Q: The target is a bacteriocin immunity protein from Pseudomonas: MQNSNIISLIKNMGISHKALIQEGLLTDTKLSHMYESEETLELEIAPGVELVFWEETLCLEMITFSFTRALNKANPGFMGMLPYPLDKIRNKRDARLLLGAPMFTKSQMDLFPTELYGWDVYQLDSSLHPEAILDIQYNEDMLVSNILISLVDKNV

The starting design is a 68-residue minibinder: MRRLFLLYFFSPKSIKARAKQMAELAVKEIEEENGGDFSDEELDEMFKKFYEKYKKWFKEEAEKARKR

How does it sit on the target?

A: Its first helix lies against target strand residues including M103, F104 and I133. The second runs across target M62, W119 and D135 towards the loop bearing L71, and the third meets target loops around Y35 and L111. These structures, and every change in binding discussed, are predictions rather than measurements.

Q: Does K to L at position 20 loosen the binder's hold?

A: No, the predicted hold is about the same, so the starting design remains the current lead. In helix 2, leucine keeps lysine's contact with target M34 but loses the salt bridge to target E50, which appears dispensable.

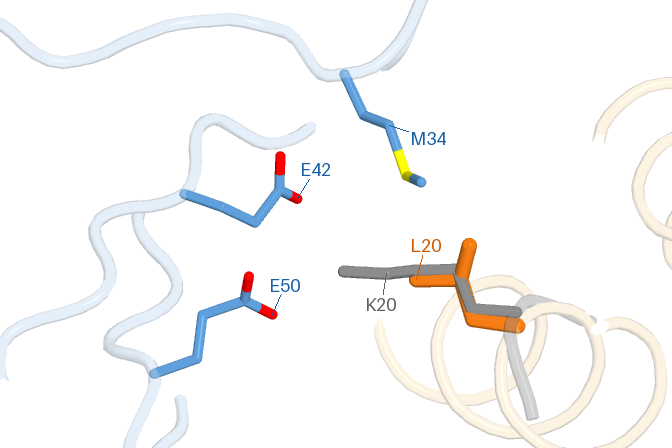
K to L at position 20, with the old side chain gray, the new one orange, and target M34, E42 and E50 blue. These views use one predicted model apiece and draw its polar contacts as dashes; the text counts only contacts that most of the models share.

Q: Do F to L at position 5 and R to V at position 18 together strengthen, weaken or preserve binding?

A: They weaken it greatly, by this prediction. In helix 1, position 5 trades target F104 and K106 for M103. In helix 2, position 18 loses target W119 and a salt bridge to D135, with valine only grazing Q137. This candidate cannot separate the two effects.

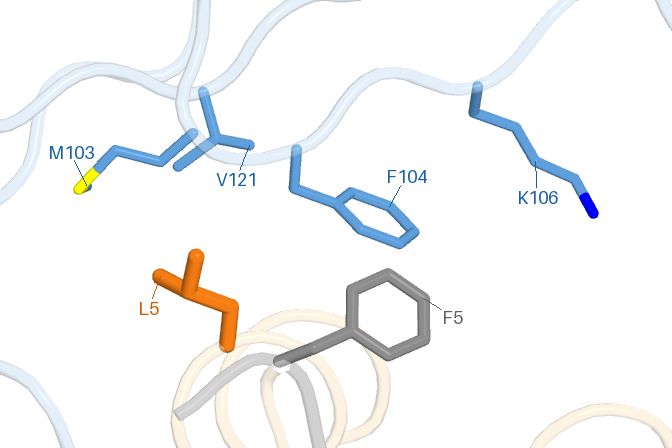
F to L at position 5, near target M103, F104 and K106.

Q: Is binding better or worse after K to Q at position 13?

A: Neither, it is expected to be similar. This helix 2 residue still rests against target E61 and M62, and hydrogen bonds to target E61 and S150 may compensate for the lost E61 salt bridge.

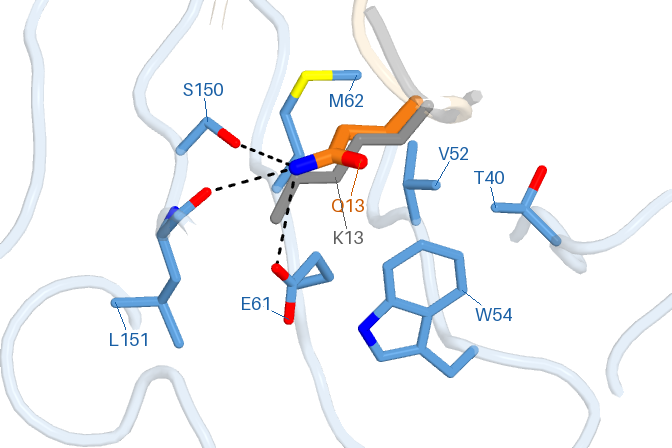
K to Q at position 13, near target E61, M62, S150 and L151.

Q: Would you expect L to E at position 6 to destabilise the complex?

A: No, it is predicted to be stabilised, and this candidate becomes the current lead. Leucine has no lasting contact, whereas glutamate lies against target F104. Its helix 1 neighbour F5 moves from target F104 to M103, Q123 and I133, so the benefit may come from that repacking.

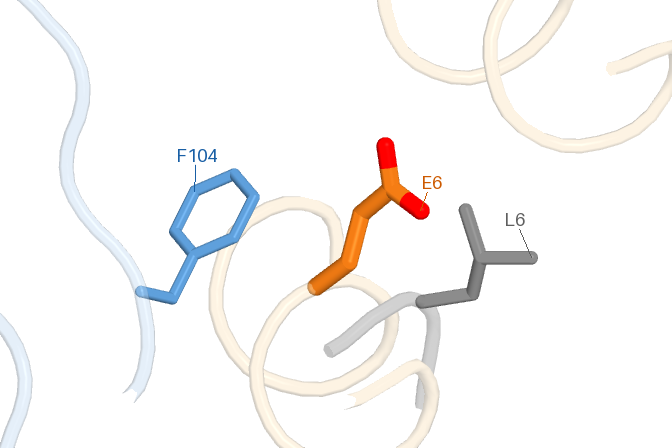
L to E at position 6 beside target F104, with the old binder overlaid on the new pose.

Q: Is it true, as my colleague thinks, that E to K at position 6 with K to A at position 55 binds more poorly than the current lead?

A: Yes, the prediction agrees. Binder K6 still touches target F104, but alanine in helix 3 cannot keep the salt bridge to target E38. That loss, the charge reversal or both could be responsible.

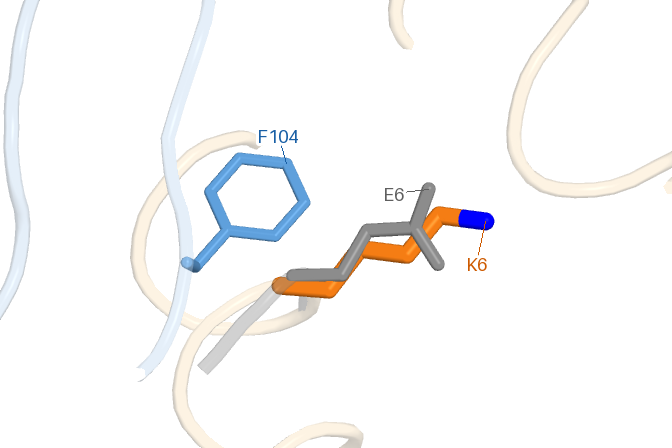
E to K at position 6, beside target F104.

Q: Does L to A at position 25 reduce the hold?

A: No, the modelled hold becomes firmer, and the substitution is carried forward. Both side chains touch target Y117 from helix 2. Elsewhere, binder E29 is no longer close to the like-charged target E140, and binder L4 regains target V152. Perhaps a smaller residue lets the helix settle more comfortably.

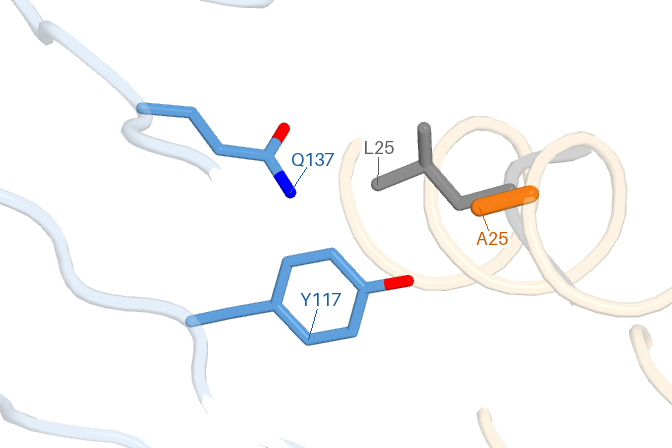
L to A at position 25, near target Y117 and Q137.

Q: What is your best estimate for S to V at position 14?

A: It weakens binding, by this prediction. Either residue merely brushes target M62 from helix 2, so local contacts do not explain it. Binder F5 loses target M103, V121 and Q123, which suggests an indirect cost.

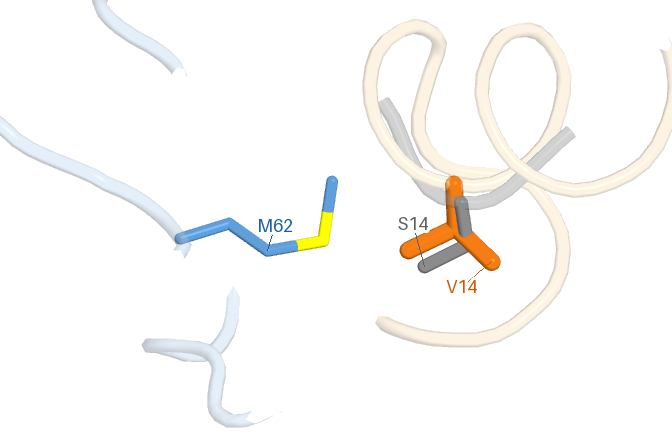
S to V at position 14, beside target M62.

Q: Is binding better or worse with Q to K at position 21 and E to W at position 24?

A: Much worse, as modelled. In helix 2, lysine gives up glutamine's contact with target Q137, keeps N146 and hydrogen-bonds to T64 and S66. Tryptophan rests on target L71, as glutamate does. Several contacts elsewhere disappear, and neither substitution can be blamed alone.

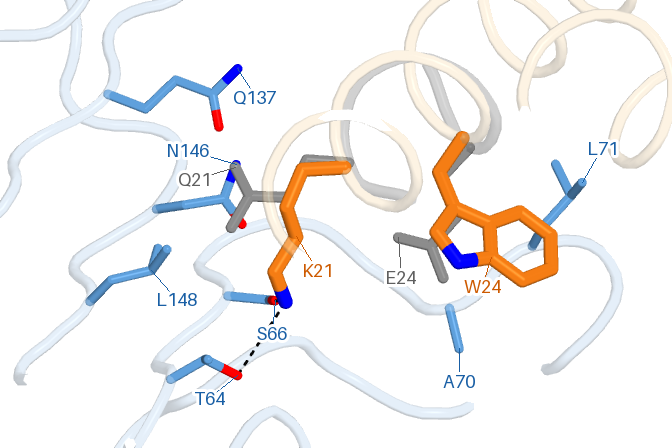
Q to K at position 21 and E to W at position 24, near target T64, S66, L71, Q137 and N146.

Q: Would F to I at position 47 destabilise the complex?

A: Yes, a less stable complex is predicted. The phenylalanine in helix 3 spans target M34, Y35 and L71, while isoleucine reaches only L71. The broad ring probably suits this hydrophobic patch because it bridges two loops.

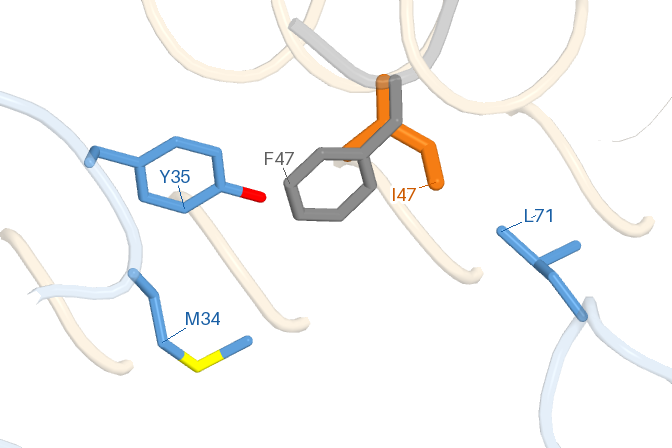
F to I at position 47, near target M34, Y35 and L71.

Q: My colleague expects poorer binding from R to T at position 18. Is that so?

A: Yes, predicted binding is far poorer. Threonine hydrogen-bonds to target Q137 but loses arginine's packing against target W119 and its salt bridge to D135. Like valine, it seems too short to reach that pair.

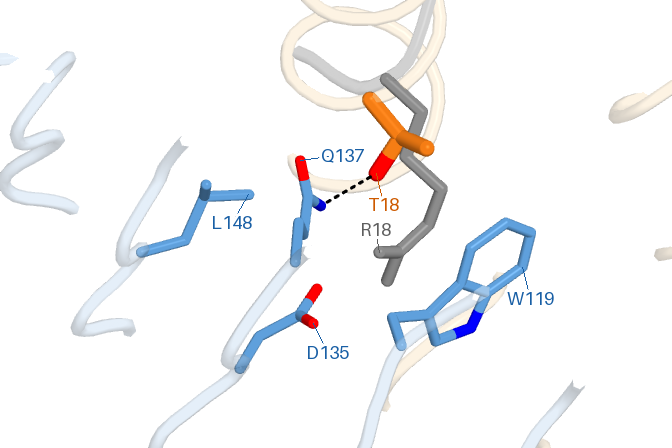
R to T at position 18, near target W119, D135 and Q137.

Q: Do L to D at position 4 and E to I at position 24 loosen the hold?

A: No, the computed hold is much the same. Aspartate in helix 1 drops leucine's contact with target V152, while isoleucine keeps position 24 against target L71. Neither original side chain looks essential, though opposing effects could cancel.

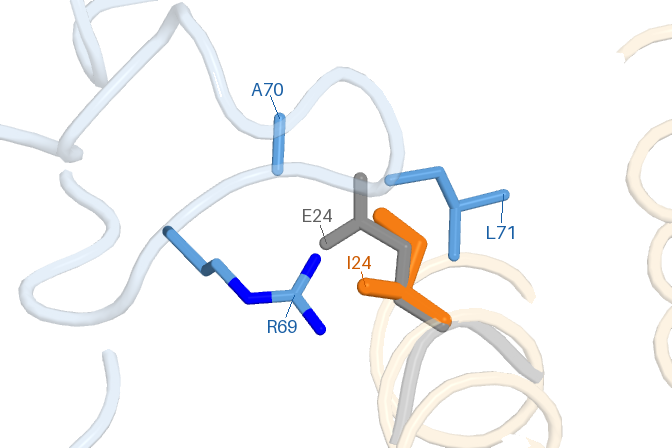
E to I at position 24, near target R69, A70 and L71.

Q: Does K to R at position 48 strengthen, weaken or preserve binding?

A: It preserves it, by this prediction. Both long, positively charged side chains lie against target Y35 from helix 3, and they appear interchangeable.

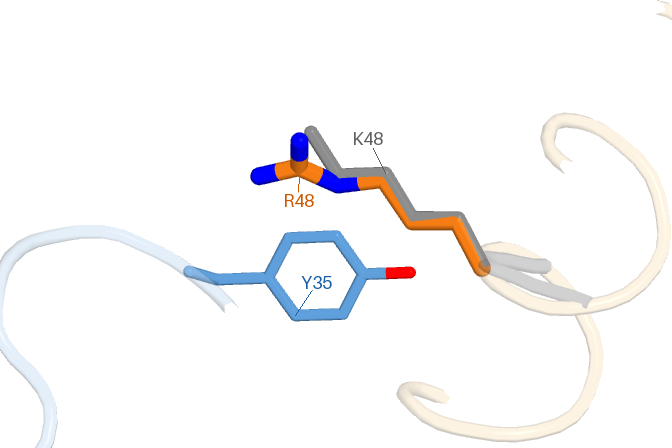
K to R at position 48, beside target Y35.

Q: Is binding better or worse after L to M at position 4 and Y to F at position 8?

A: Neither, it is predicted to be similar. Methionine only skims target V152. Phenylalanine, also in helix 1, stays against target I133, D135 and S150, but loses V121 and the hydrogen bond to D135. The tyrosine hydroxyl therefore seems optional.

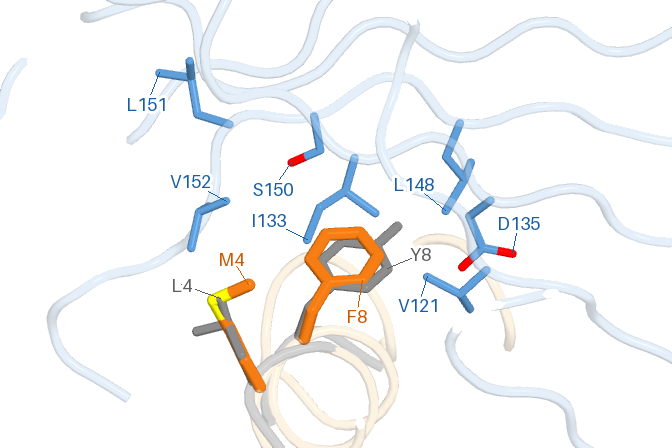
L to M at position 4 and Y to F at position 8, near target I133, D135, S150 and V152.

Q: Would you expect W to I at position 57 to destabilise the complex?

A: No, modelled stability stays about level. Isoleucine in helix 3 touches target F112 as tryptophan does, so that contact apparently needs no large ring.

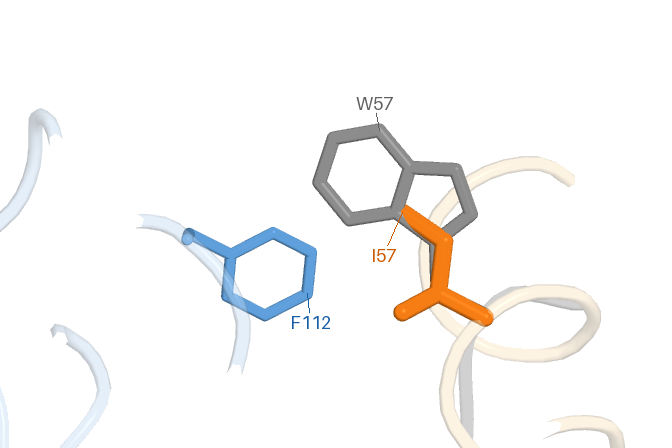
W to I at position 57, beside target F112.

Q: My colleague thinks Y to Q at position 8 with R to H at position 18 binds more poorly than the current lead. Does it?

A: No, it is predicted to bind more strongly, and both substitutions join the current lead. Glutamine keeps target I133 but leaves V121, D135 and S150 for V152 and D153, hydrogen-bonding to the latter's backbone. Histidine keeps target W119 and replaces the D135 salt bridge with a hydrogen bond. Reaching both partners may matter more than charge, though neither substitution can be credited alone.

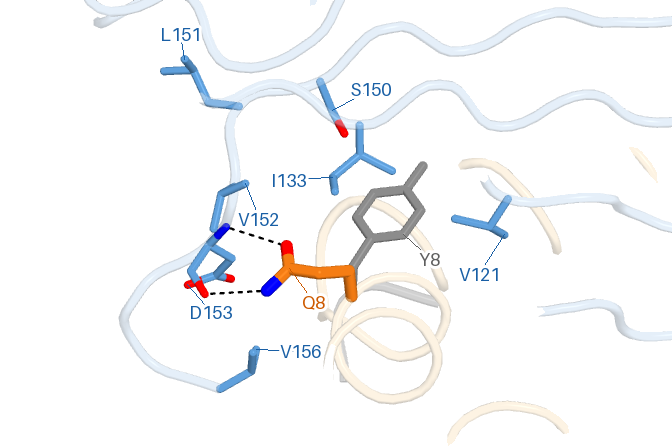
Y to Q at position 8, near target I133, V152 and D153.

Q: Does M to L at position 22 reduce the hold?

A: No, the expected hold is essentially unaffected, and methionine stays. In helix 2, leucine adds target F112, P113 and L116 to the existing W119 contact, so wider contact need not bring a predicted gain.

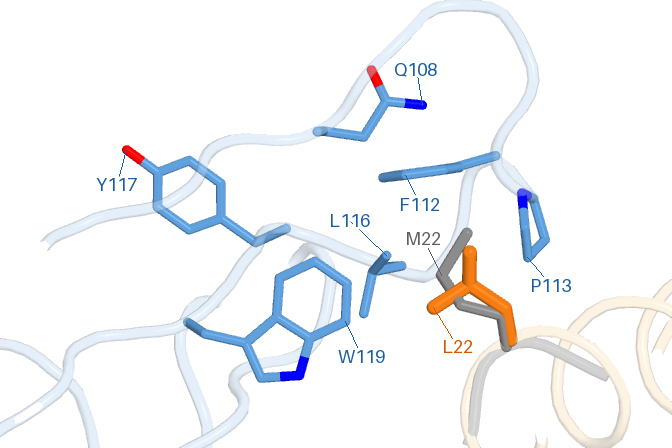
M to L at position 22, near target F112, P113, L116 and W119.

Q: What is your estimate for F to Y at position 5?

A: Binding is preserved, by this prediction. Either ring sits among target M103, V121, Y122, Q123 and I133, and the added hydroxyl finds no new partner.

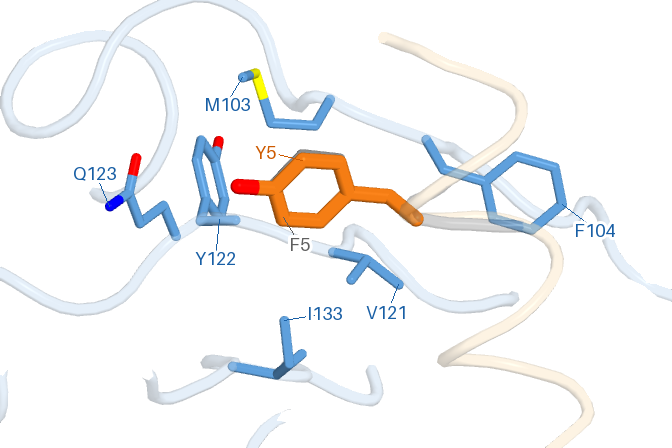
F to Y at position 5, near target M103, V121, Y122, Q123 and I133.

Q: Is binding better or worse after Q to N at position 21?

A: Neither, as modelled. Glutamine hydrogen-bonds to target W119 and touches Q137 and N146. The shorter asparagine keeps only target N146 but hydrogen-bonds to it, which may be an even exchange.

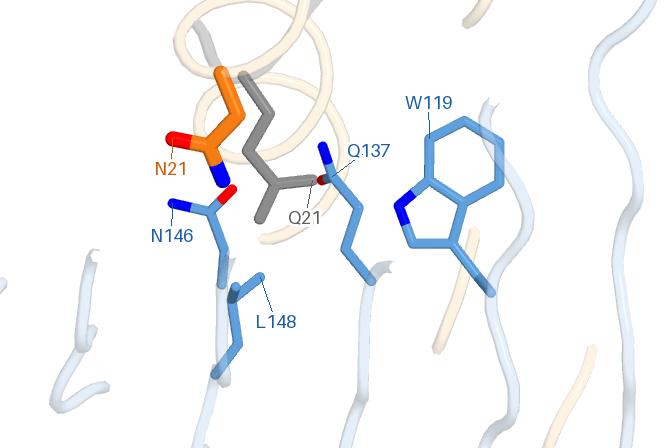
Q to N at position 21, near target W119, Q137 and N146.

Q: Would Y to Q at position 51 destabilise the complex?

A: Yes, a large loss of stability is predicted. Tyrosine in helix 3 lies against target M34, Y35 and E38 and hydrogen-bonds to E38. Glutamine scarcely reaches target S37, and the binder shifts, altering even helix 1 contacts. This suggests the tyrosine anchors the pose.

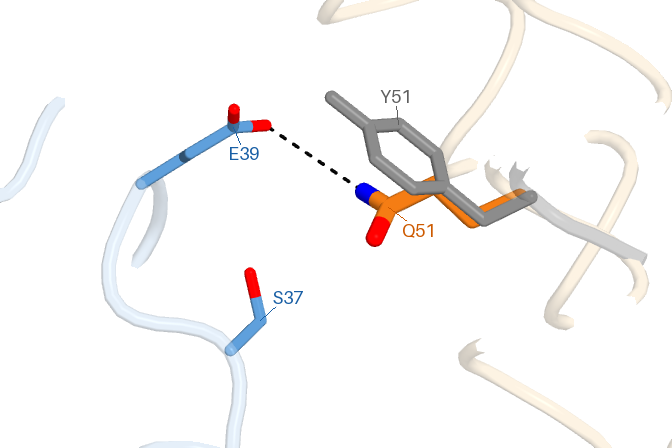
Y to Q at position 51 near target S37 and E39, with the old binder overlaid on the new pose.

Q: Which candidate is best overall?

A: The one combining L to E at position 6, Y to Q at position 8, R to H at position 18 and L to A at position 25. It is predicted to bind far better than the starting design, with a confidently modelled interface.

Its sequence is: MRRLFELQFFSPKSIKAHAKQMAEAAVKEIEEENGGDFSDEELDEMFKKFYEKYKKWFKEEAEKARKR

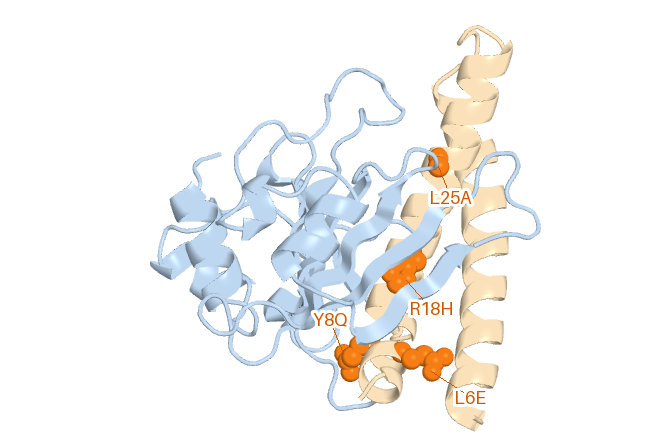
The final complex, with the target pale blue, the binder pale orange and side chains that differ from the start as orange spheres.

Q: What does this target want from a binder?

A: The predictions favor aromatic residues at binder positions 47 and 51, covering target M34 and Y35, and a side chain at position 18 that both lies against target W119 and bonds to D135, as arginine and histidine do. Histidine's advantage is seen only alongside glutamine at position 8.

They also favor glutamate at binder position 6, a small alanine at 25, and either phenylalanine or tyrosine at 5 against the target's strands. Binder positions 13, 20, 22, 48 and 57 tolerate the alternatives considered, and 21 accepts either amide.

In the binder, they argue against short branched residues at 18, valine at 14, and replacing the rings at 47 and 51 with isoleucine and glutamine respectively. Lysine at 6 with alanine at 55, and lysine at 21 with tryptophan at 24, are disfavored as pairs.